Scientist: Which surface of the target does this antibody Fv cover?

Colleague: The target is a polymorphic toxin type 50 domain-containing protein from Staphylococcus xylosus. The Fv covers a helix end, a strand with its adjoining loop, and the C-terminal stretch of the sequence shown. Structures and binding effects here are computed, not measured, and may be mistaken.

Scientist: Here are the sequences, numbered sequentially along each chain.

Target: MNKQSQEKHRPGTNQYKDKVEKMKSTGYQPSIIDVSDTELEDVILSNHGKGDVLVTGKGSFKKTEVLDFGKVIGKSYVNGEYVETKFGKVHYSKTGTHVVPFIYG

Starting Fv: VH: EVQLVQSGAEVKKPGESLRISCKGSGYTFTSFYITWVRQMPGKGLEWMGRIYPDDSDTNYSPSFQGHVTISADKSISTAYLQWSSLKASDTAMYYCARNNRYGSFALYYWGQGTLVTVSS VL: DIQMTQSPSSLSASVGDRVTITCRASQSIGRFLNWYQQKPGKAPKLLIYAASTLQSGVPSRFSGSGSGTDFTLTISSLQPEDFATYYCQQTQNEDVLTFGQGTKVEIK

Predicted complex (target, then binder):
Amino acid sequence: MNKQSQEKHRPGTNQYKDKVEKMKSTGYQPSIIDVSDTELEDVILSNHGKGDVLVTGKGSFKKTEVLDFGKVIGKSYVNGEYVETKFGKVHYSKTGTHVVPFIYG
Amino acid sequence: EVQLVQSGAEVKKPGESLRISCKGSGYTFTSFYITWVRQMPGKGLEWMGRIYPDDSDTNYSPSFQGHVTISADKSISTAYLQWSSLKASDTAMYYCARNNRYGSFALYYWGQGTLVTVSS
Amino acid sequence: DIQMTQSPSSLSASVGDRVTITCRASQSIGRFLNWYQQKPGKAPKLLIYAASTLQSGVPSRFSGSGSGTDFTLTISSLQPEDFATYYCQQTQNEDVLTFGQGTKVEIK
């Protein structure tokens, strides 16, 4: 896991507090991961490549993958309230992976 | 309620410049993408590009890159589509639409459209 | 580039008919596929997102199915207000959201 990126979604960390401060003017709050890195890693190791793949960019692609974690793993801030989800968008990188709660809607 | 209100119809000549607008209300304007969609007369929908108004991060369809400019003024909750030099082939209906930064990227809310006519 | 191909380009149908429209992607796009309805002179309206999830307020006679490359929009019993053009849209590329060319549903 990329701990720096993952901690942006964990209340009580400096990374989360910094992200809340940066988002203050937008009226949004960071999404929250409610399960351990170990729980996330176990599902990723068992299921990577089996999820719905997203791509980004117009000439350089950064691939992400939406996995079903089988249970509520956290919540995403949508239209002024947090919505729980079992889906996570996995960001793969050279320095590790991190997971952001994902809502298909 | 969420609304996207576009500027009125335009009649222009080739070579003229134009900027049309899309004003969002009933939501936090900086928190969602604004997408522009072209529909030529009798033709289908074409995705032109989108902007994230908070930081002006902008992406264009390859077909429109270099031909139009998408911008936003977040202080007045307004997105813009502009041409420096119109062509007759720019005659079309132009829609703005709002989509989430996350999820399926569905275009939940649409403006009423702005008809642009470019003719001699 | 992700190409989206709809079939048929147009069809004629009567009220009460079951109507099926297909959309094919040039590569696997998972469930990142939306459907829109557009009536003449009106802005498009979202019907279905994530391939099969019905948007709030859309009648249950509309349904979507498929994943990967082949997707279907079905109208189980066509109503007078359903005569329109239908578009699919891929959203696998978060930054470039391609539409299909459309399928016009006309009165027989």

What does VH Y102E + VL R31K + VL F32G do?

Colleague: It is predicted to be deleterious. In the parent, VL R31 forms a salt bridge with target D52 and hydrogen-bonds to target Y104, while VL F32 lies against target D52, L54, F102 and Y104. VH Y102 only grazes the target. The mutant cannot be placed reliably, perhaps because glycine removes that broad aromatic contact.

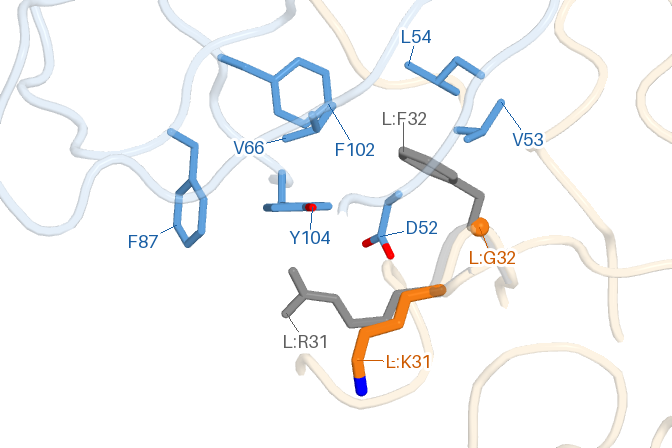
VL F32G and R31K overlaid on the parent's pose near target D52, L54 and Y104, with old side chains gray, new ones orange and target residues blue. Only one of the repeated predictions is pictured each time, with dashes for its possible hydrogen bonds; the text counts only contacts that most of the models share.

Scientist: And VH S31G + VH N100S + VH S104D?

Colleague: This mutant is predicted to be deleterious. VH S31 hydrogen-bonds to the backbone of target T26, VH S104 to that of target Y104, and VH N100 hardly touches. No dependable pose remains. Aspartate may be a poor substitute for a hydroxyl that can donate a hydrogen bond.

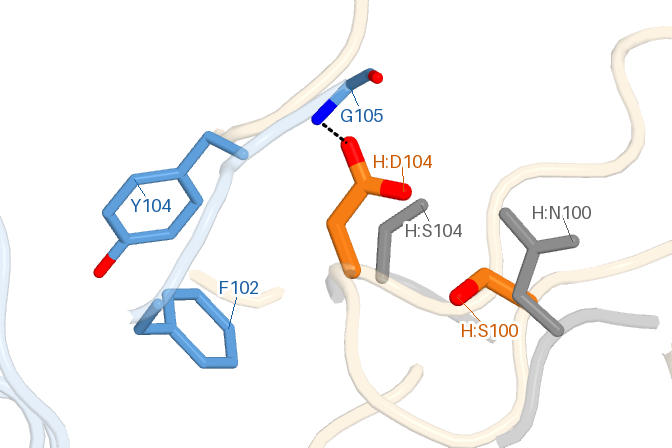
VH S104D and N100S near target F102, Y104 and G105.

Scientist: What about VH S31N + VH D54K + VH A106L?

Colleague: The predicted effect is deleterious, with the binding mode unresolved. VH S31 rests on target Y28, where asparagine might be too large. VH D54 only brushes target T26 and VH A106 makes no lasting contact, so their contacts explain little.

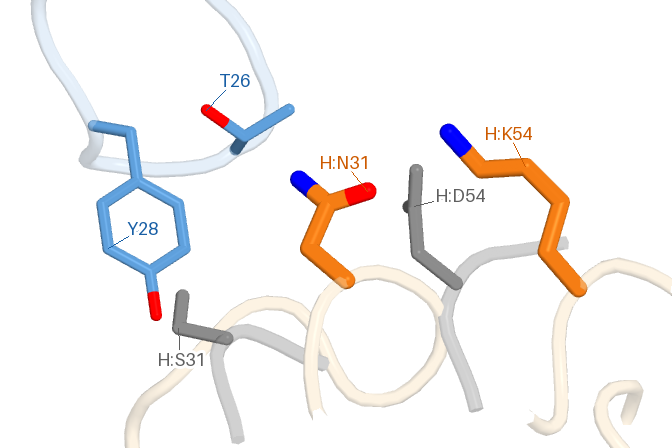
VH S31N and D54K beside target T26 and Y28.

Scientist: How does VH F32G + VH F105I + VL F32Y fare?

Colleague: It is expected to be deleterious. Both VH phenylalanines are marginal contacts, whereas VL F32 is well packed. Tyrosine's hydroxyl might fit poorly beside target L54 and F102, but the mutant has no trustworthy pose to check.

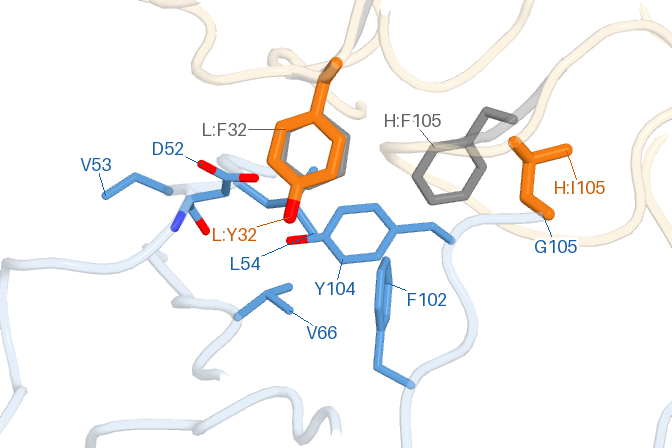
VL F32Y and VH F105I overlaid on the parent's pose near target L54, F102 and Y104.

Scientist: Take VH F32M + VL R31S + VL F32L + VL A50S.

Colleague: That is predicted to be deleterious, and its placement is uncertain. VL R31, F32 and A50 all touch target Y104 in the parent. Serine cannot replace the salt bridge to target D52, and leucine lacks a flat ring, so this patch probably weakens.

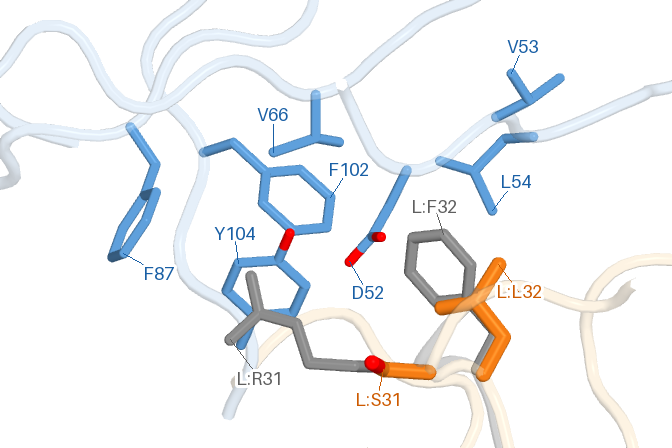
VL F32L and R31S overlaid on the parent's pose near target D52, L54 and Y104.

Scientist: And VH T28I + VH T30L + VH S31G?

Colleague: This is predicted to be strongly beneficial, and becomes the parent. Where the threonines only skim target T26, VH I28 packs against it and VH L30 against target S25. VH G31 trades serine's contacts for a backbone hydrogen bond to target Y28, and VH D54 now hydrogen-bonds to target S25 and touches T26. Larger nonpolar side chains beside a glycine may fit the helix end more closely, though S31G also occurs in a deleterious mutant and cannot take the credit alone.

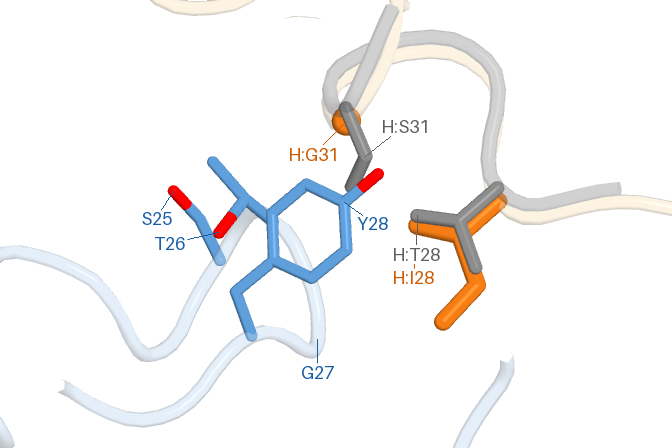
VH S31G and T28I beside target S25, T26 and Y28.

Scientist: What happens with VH G31V + VH F32I + VL F32Y?

Colleague: The prediction is strongly deleterious, with no reliable pose. Branched valine could crowd the backbone bond from VH G31 to target Y28, which VH F32 only grazes. The packed VL F32 ring changes too, so the cause is ambiguous.

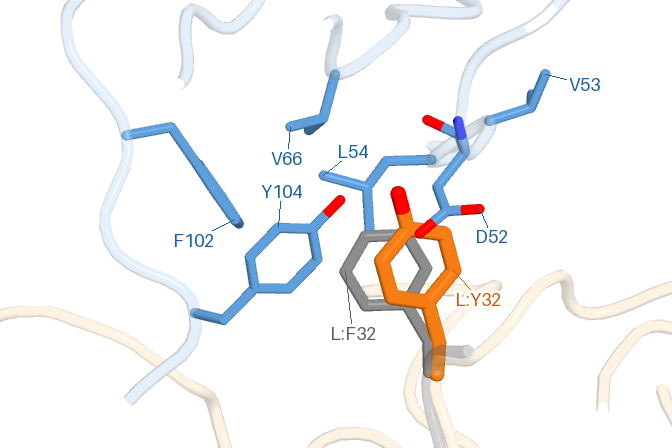
VL F32Y overlaid on the parent's pose near target L54, F102 and Y104.

Scientist: How about VH L30N + VH Y108L + VL F32Y + VL D95G?

Colleague: It is predicted to be strongly deleterious. Besides altering VL F32, it replaces VH L30 against target S25, VH Y108 against target G105, and VL D95, which touches target T56 and bonds to the G57 backbone. The mutant settles nowhere convincingly, plausibly because several separate contacts are disturbed together.

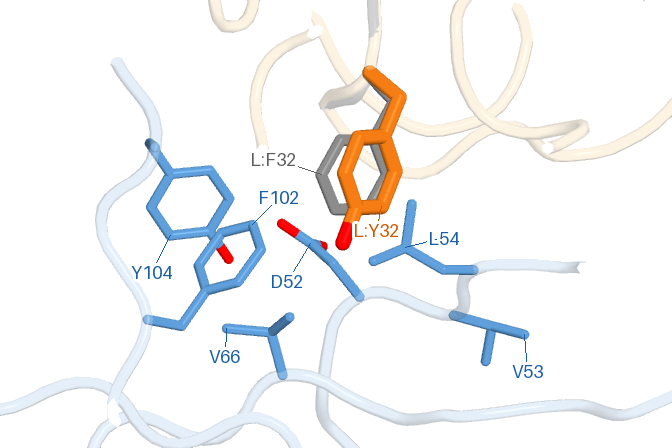
VL F32Y overlaid on the parent's pose among target D52, L54 and Y104.

Scientist: And VH D54G + VH G103R + VH F105L?

Colleague: Predicted to be beneficial, this mutant takes over as parent. Glycine at VH 103 barely reaches the target, but arginine lies along target I103, Y104 and G105, hydrogen-bonding to the backbone of the first two. VH L105 gains a backbone bond to target G105, and VH N100 a bond to target Y28. These gains apparently outweigh losing the VH D54 contacts and the backbone bond between VL E94 and target V55.

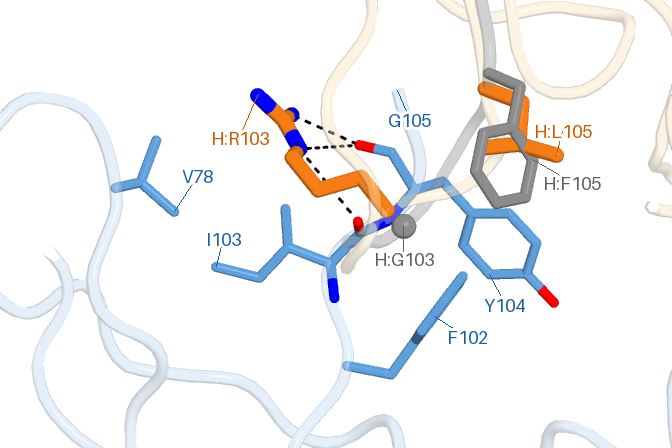
VH G103R and F105L beside target I103, Y104 and G105.

Scientist: What of VH Y102S + VH S104F + VH L105F?

Colleague: A strongly deleterious effect is predicted, and the pose is indeterminate. VH Y102 now packs against target M23 and Y28, a surface serine could hardly cover. VH S104 and L105 both bond to the backbone of target G105, an approach that bulky rings might obstruct.

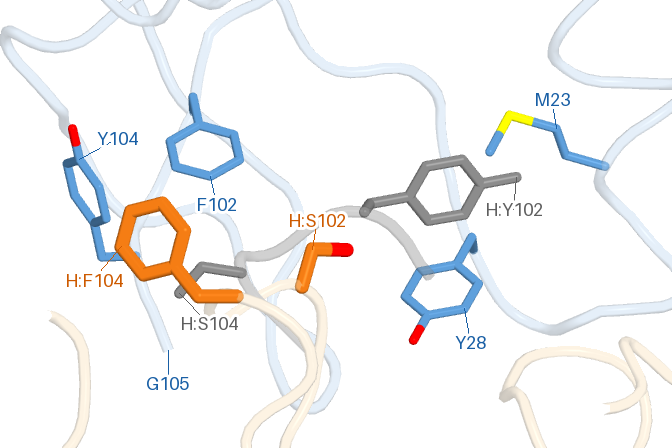
VH S104F and Y102S overlaid on the parent's pose near target M23, Y28 and G105.

Scientist: Consider VH G31D + VH F32P + VH N100V.

Colleague: That is computed to be strongly deleterious. All three parent residues meet target Y28: VH G31 through its backbone, VH F32 by packing and VH N100 by a hydrogen bond. Valine's side chain cannot hydrogen-bond, and aspartate and proline may distort the loop, but no credible pose confirms this.

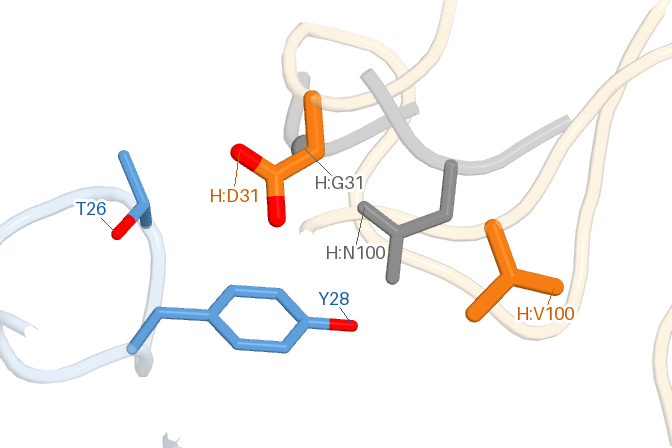
VH G31D and N100V near target T26 and Y28.

Scientist: And VH G31N + VL F32Y + VL N93L?

Colleague: It is predicted to be strongly deleterious, with no clear placement. VL N93 touches target V55 and hydrogen-bonds to the backbone of T56 and G57, which leucine's side chain cannot do. The VH G31 and VL F32 contacts are also at risk. Every mutant containing VL F32Y fares worse, though none isolates it.

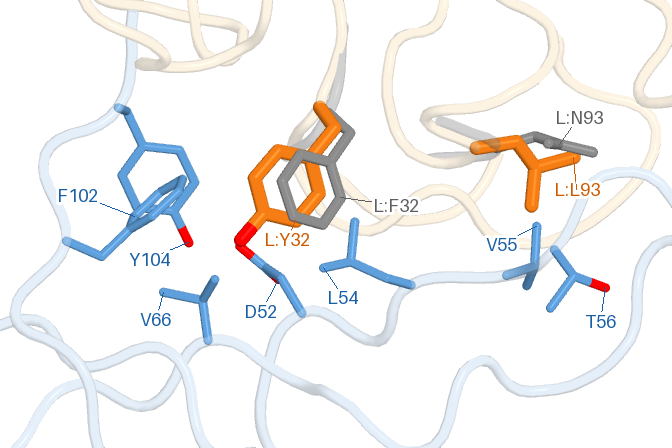
VL F32Y and N93L overlaid on the parent's pose near target L54, V55 and T56.

Scientist: What does VH Y102D + VH Y108L + VL R31K give?

Colleague: The outcome is predicted to be strongly deleterious. VL K31 barely reaches target D52, losing arginine's salt bridge and its contacts with target Y104. VH D102 abandons target M23 and Y28, and neighboring VH R103 and S104 each lose a hydrogen bond. VH 108 has no stable contact either way. Positive charge alone seems insufficient at VL 31, where arginine's flat end can engage both an acid and a ring.

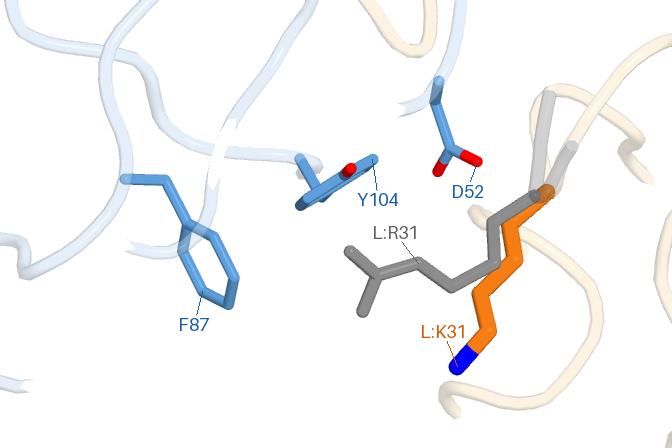
VL R31K beside target D52, F87 and Y104.

Scientist: How about VH G54D + VH R103G + VH A106L + VL T53I?

Colleague: This is predicted to be beneficial and becomes the parent. Restored VH D54 regains target S25 and T26, and VL I53 packs on target Y104 where threonine has no lasting contact. VH 103 loses arginine's bonds and VH 106 its hold on target G105, while VH S104 shifts its bonding to target I103 and Y104. VH R101 replaces VH F32 and N100 against target Y28. The arginine at VH 103 thus looks dispensable, but no single replacement explains the gain.

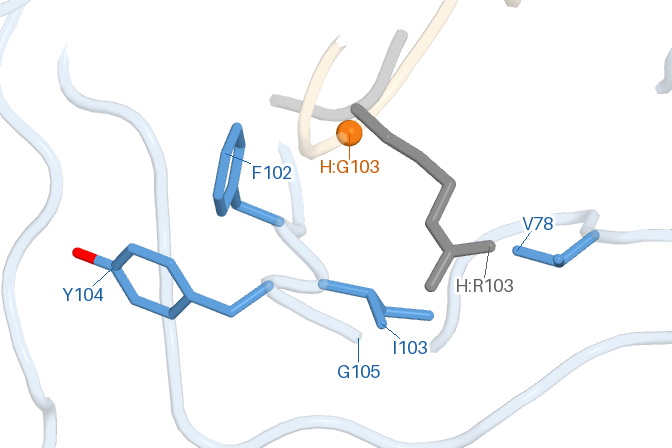
VH R103G beside target F102, I103 and Y104.

Scientist: And VH D54E + VH S104R + VL F32T?

Colleague: Strongly deleterious is the prediction, without a dependable pose. Glutamate may overreach target S25, arginine may crowd the backbone pairing of VH S104 with target I103, and threonine probably cannot cover the VL F32 patch.

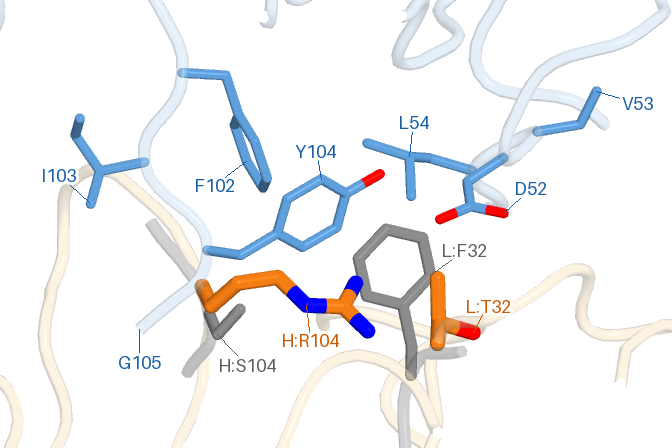
VL F32T and VH S104R overlaid on the parent's pose near target L54, I103 and Y104.

Scientist: Which design comes out best?

Colleague: The current parent, with VH T28I + VH T30L + VH S31G + VH F105L + VH A106L + VL T53I. It is predicted to bind far better than the start, with a confidently modelled interface.

Final Fv: VH: EVQLVQSGAEVKKPGESLRISCKGSGYIFLGFYITWVRQMPGKGLEWMGRIYPDDSDTNYSPSFQGHVTISADKSISTAYLQWSSLKASDTAMYYCARNNRYGSLLLYYWGQGTLVTVSS VL: DIQMTQSPSSLSASVGDRVTITCRASQSIGRFLNWYQQKPGKAPKLLIYAASILQSGVPSRFSGSGSGTDFTLTISSLQPEDFATYYCQQTQNEDVLTFGQGTKVEIK

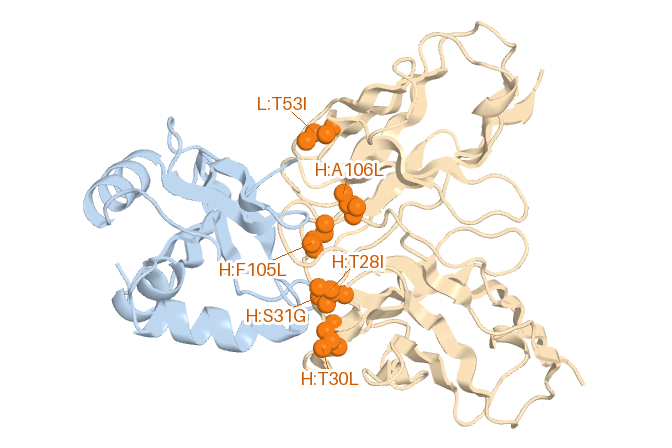
The final complex, with the target pale blue, the binder pale orange and side chains differing from the start as orange spheres.

Scientist: So what does this target want from a binder?

Colleague: At target M23 to Y28, the predictions favor nonpolar VH I28 and L30, glycine at VH 31 and aromatic VH Y102, with VH D54 a useful but optional hydrogen-bond partner. Around target D52, L54 and Y104, they favor arginine at VL 31, phenylalanine at VL 32 and nonpolar VL I53. Small, polar VH S104 pairs with the target's C-terminal backbone. VL Q92 to D95 supply polar groups for the backbone from target V53 to G57, with acidic VL E94 meeting target K89. The predictions disfavor replacing VL R31 or F32, enlarging VH G31 or S104, and shrinking VH Y102, though all of this rests on combined replacements.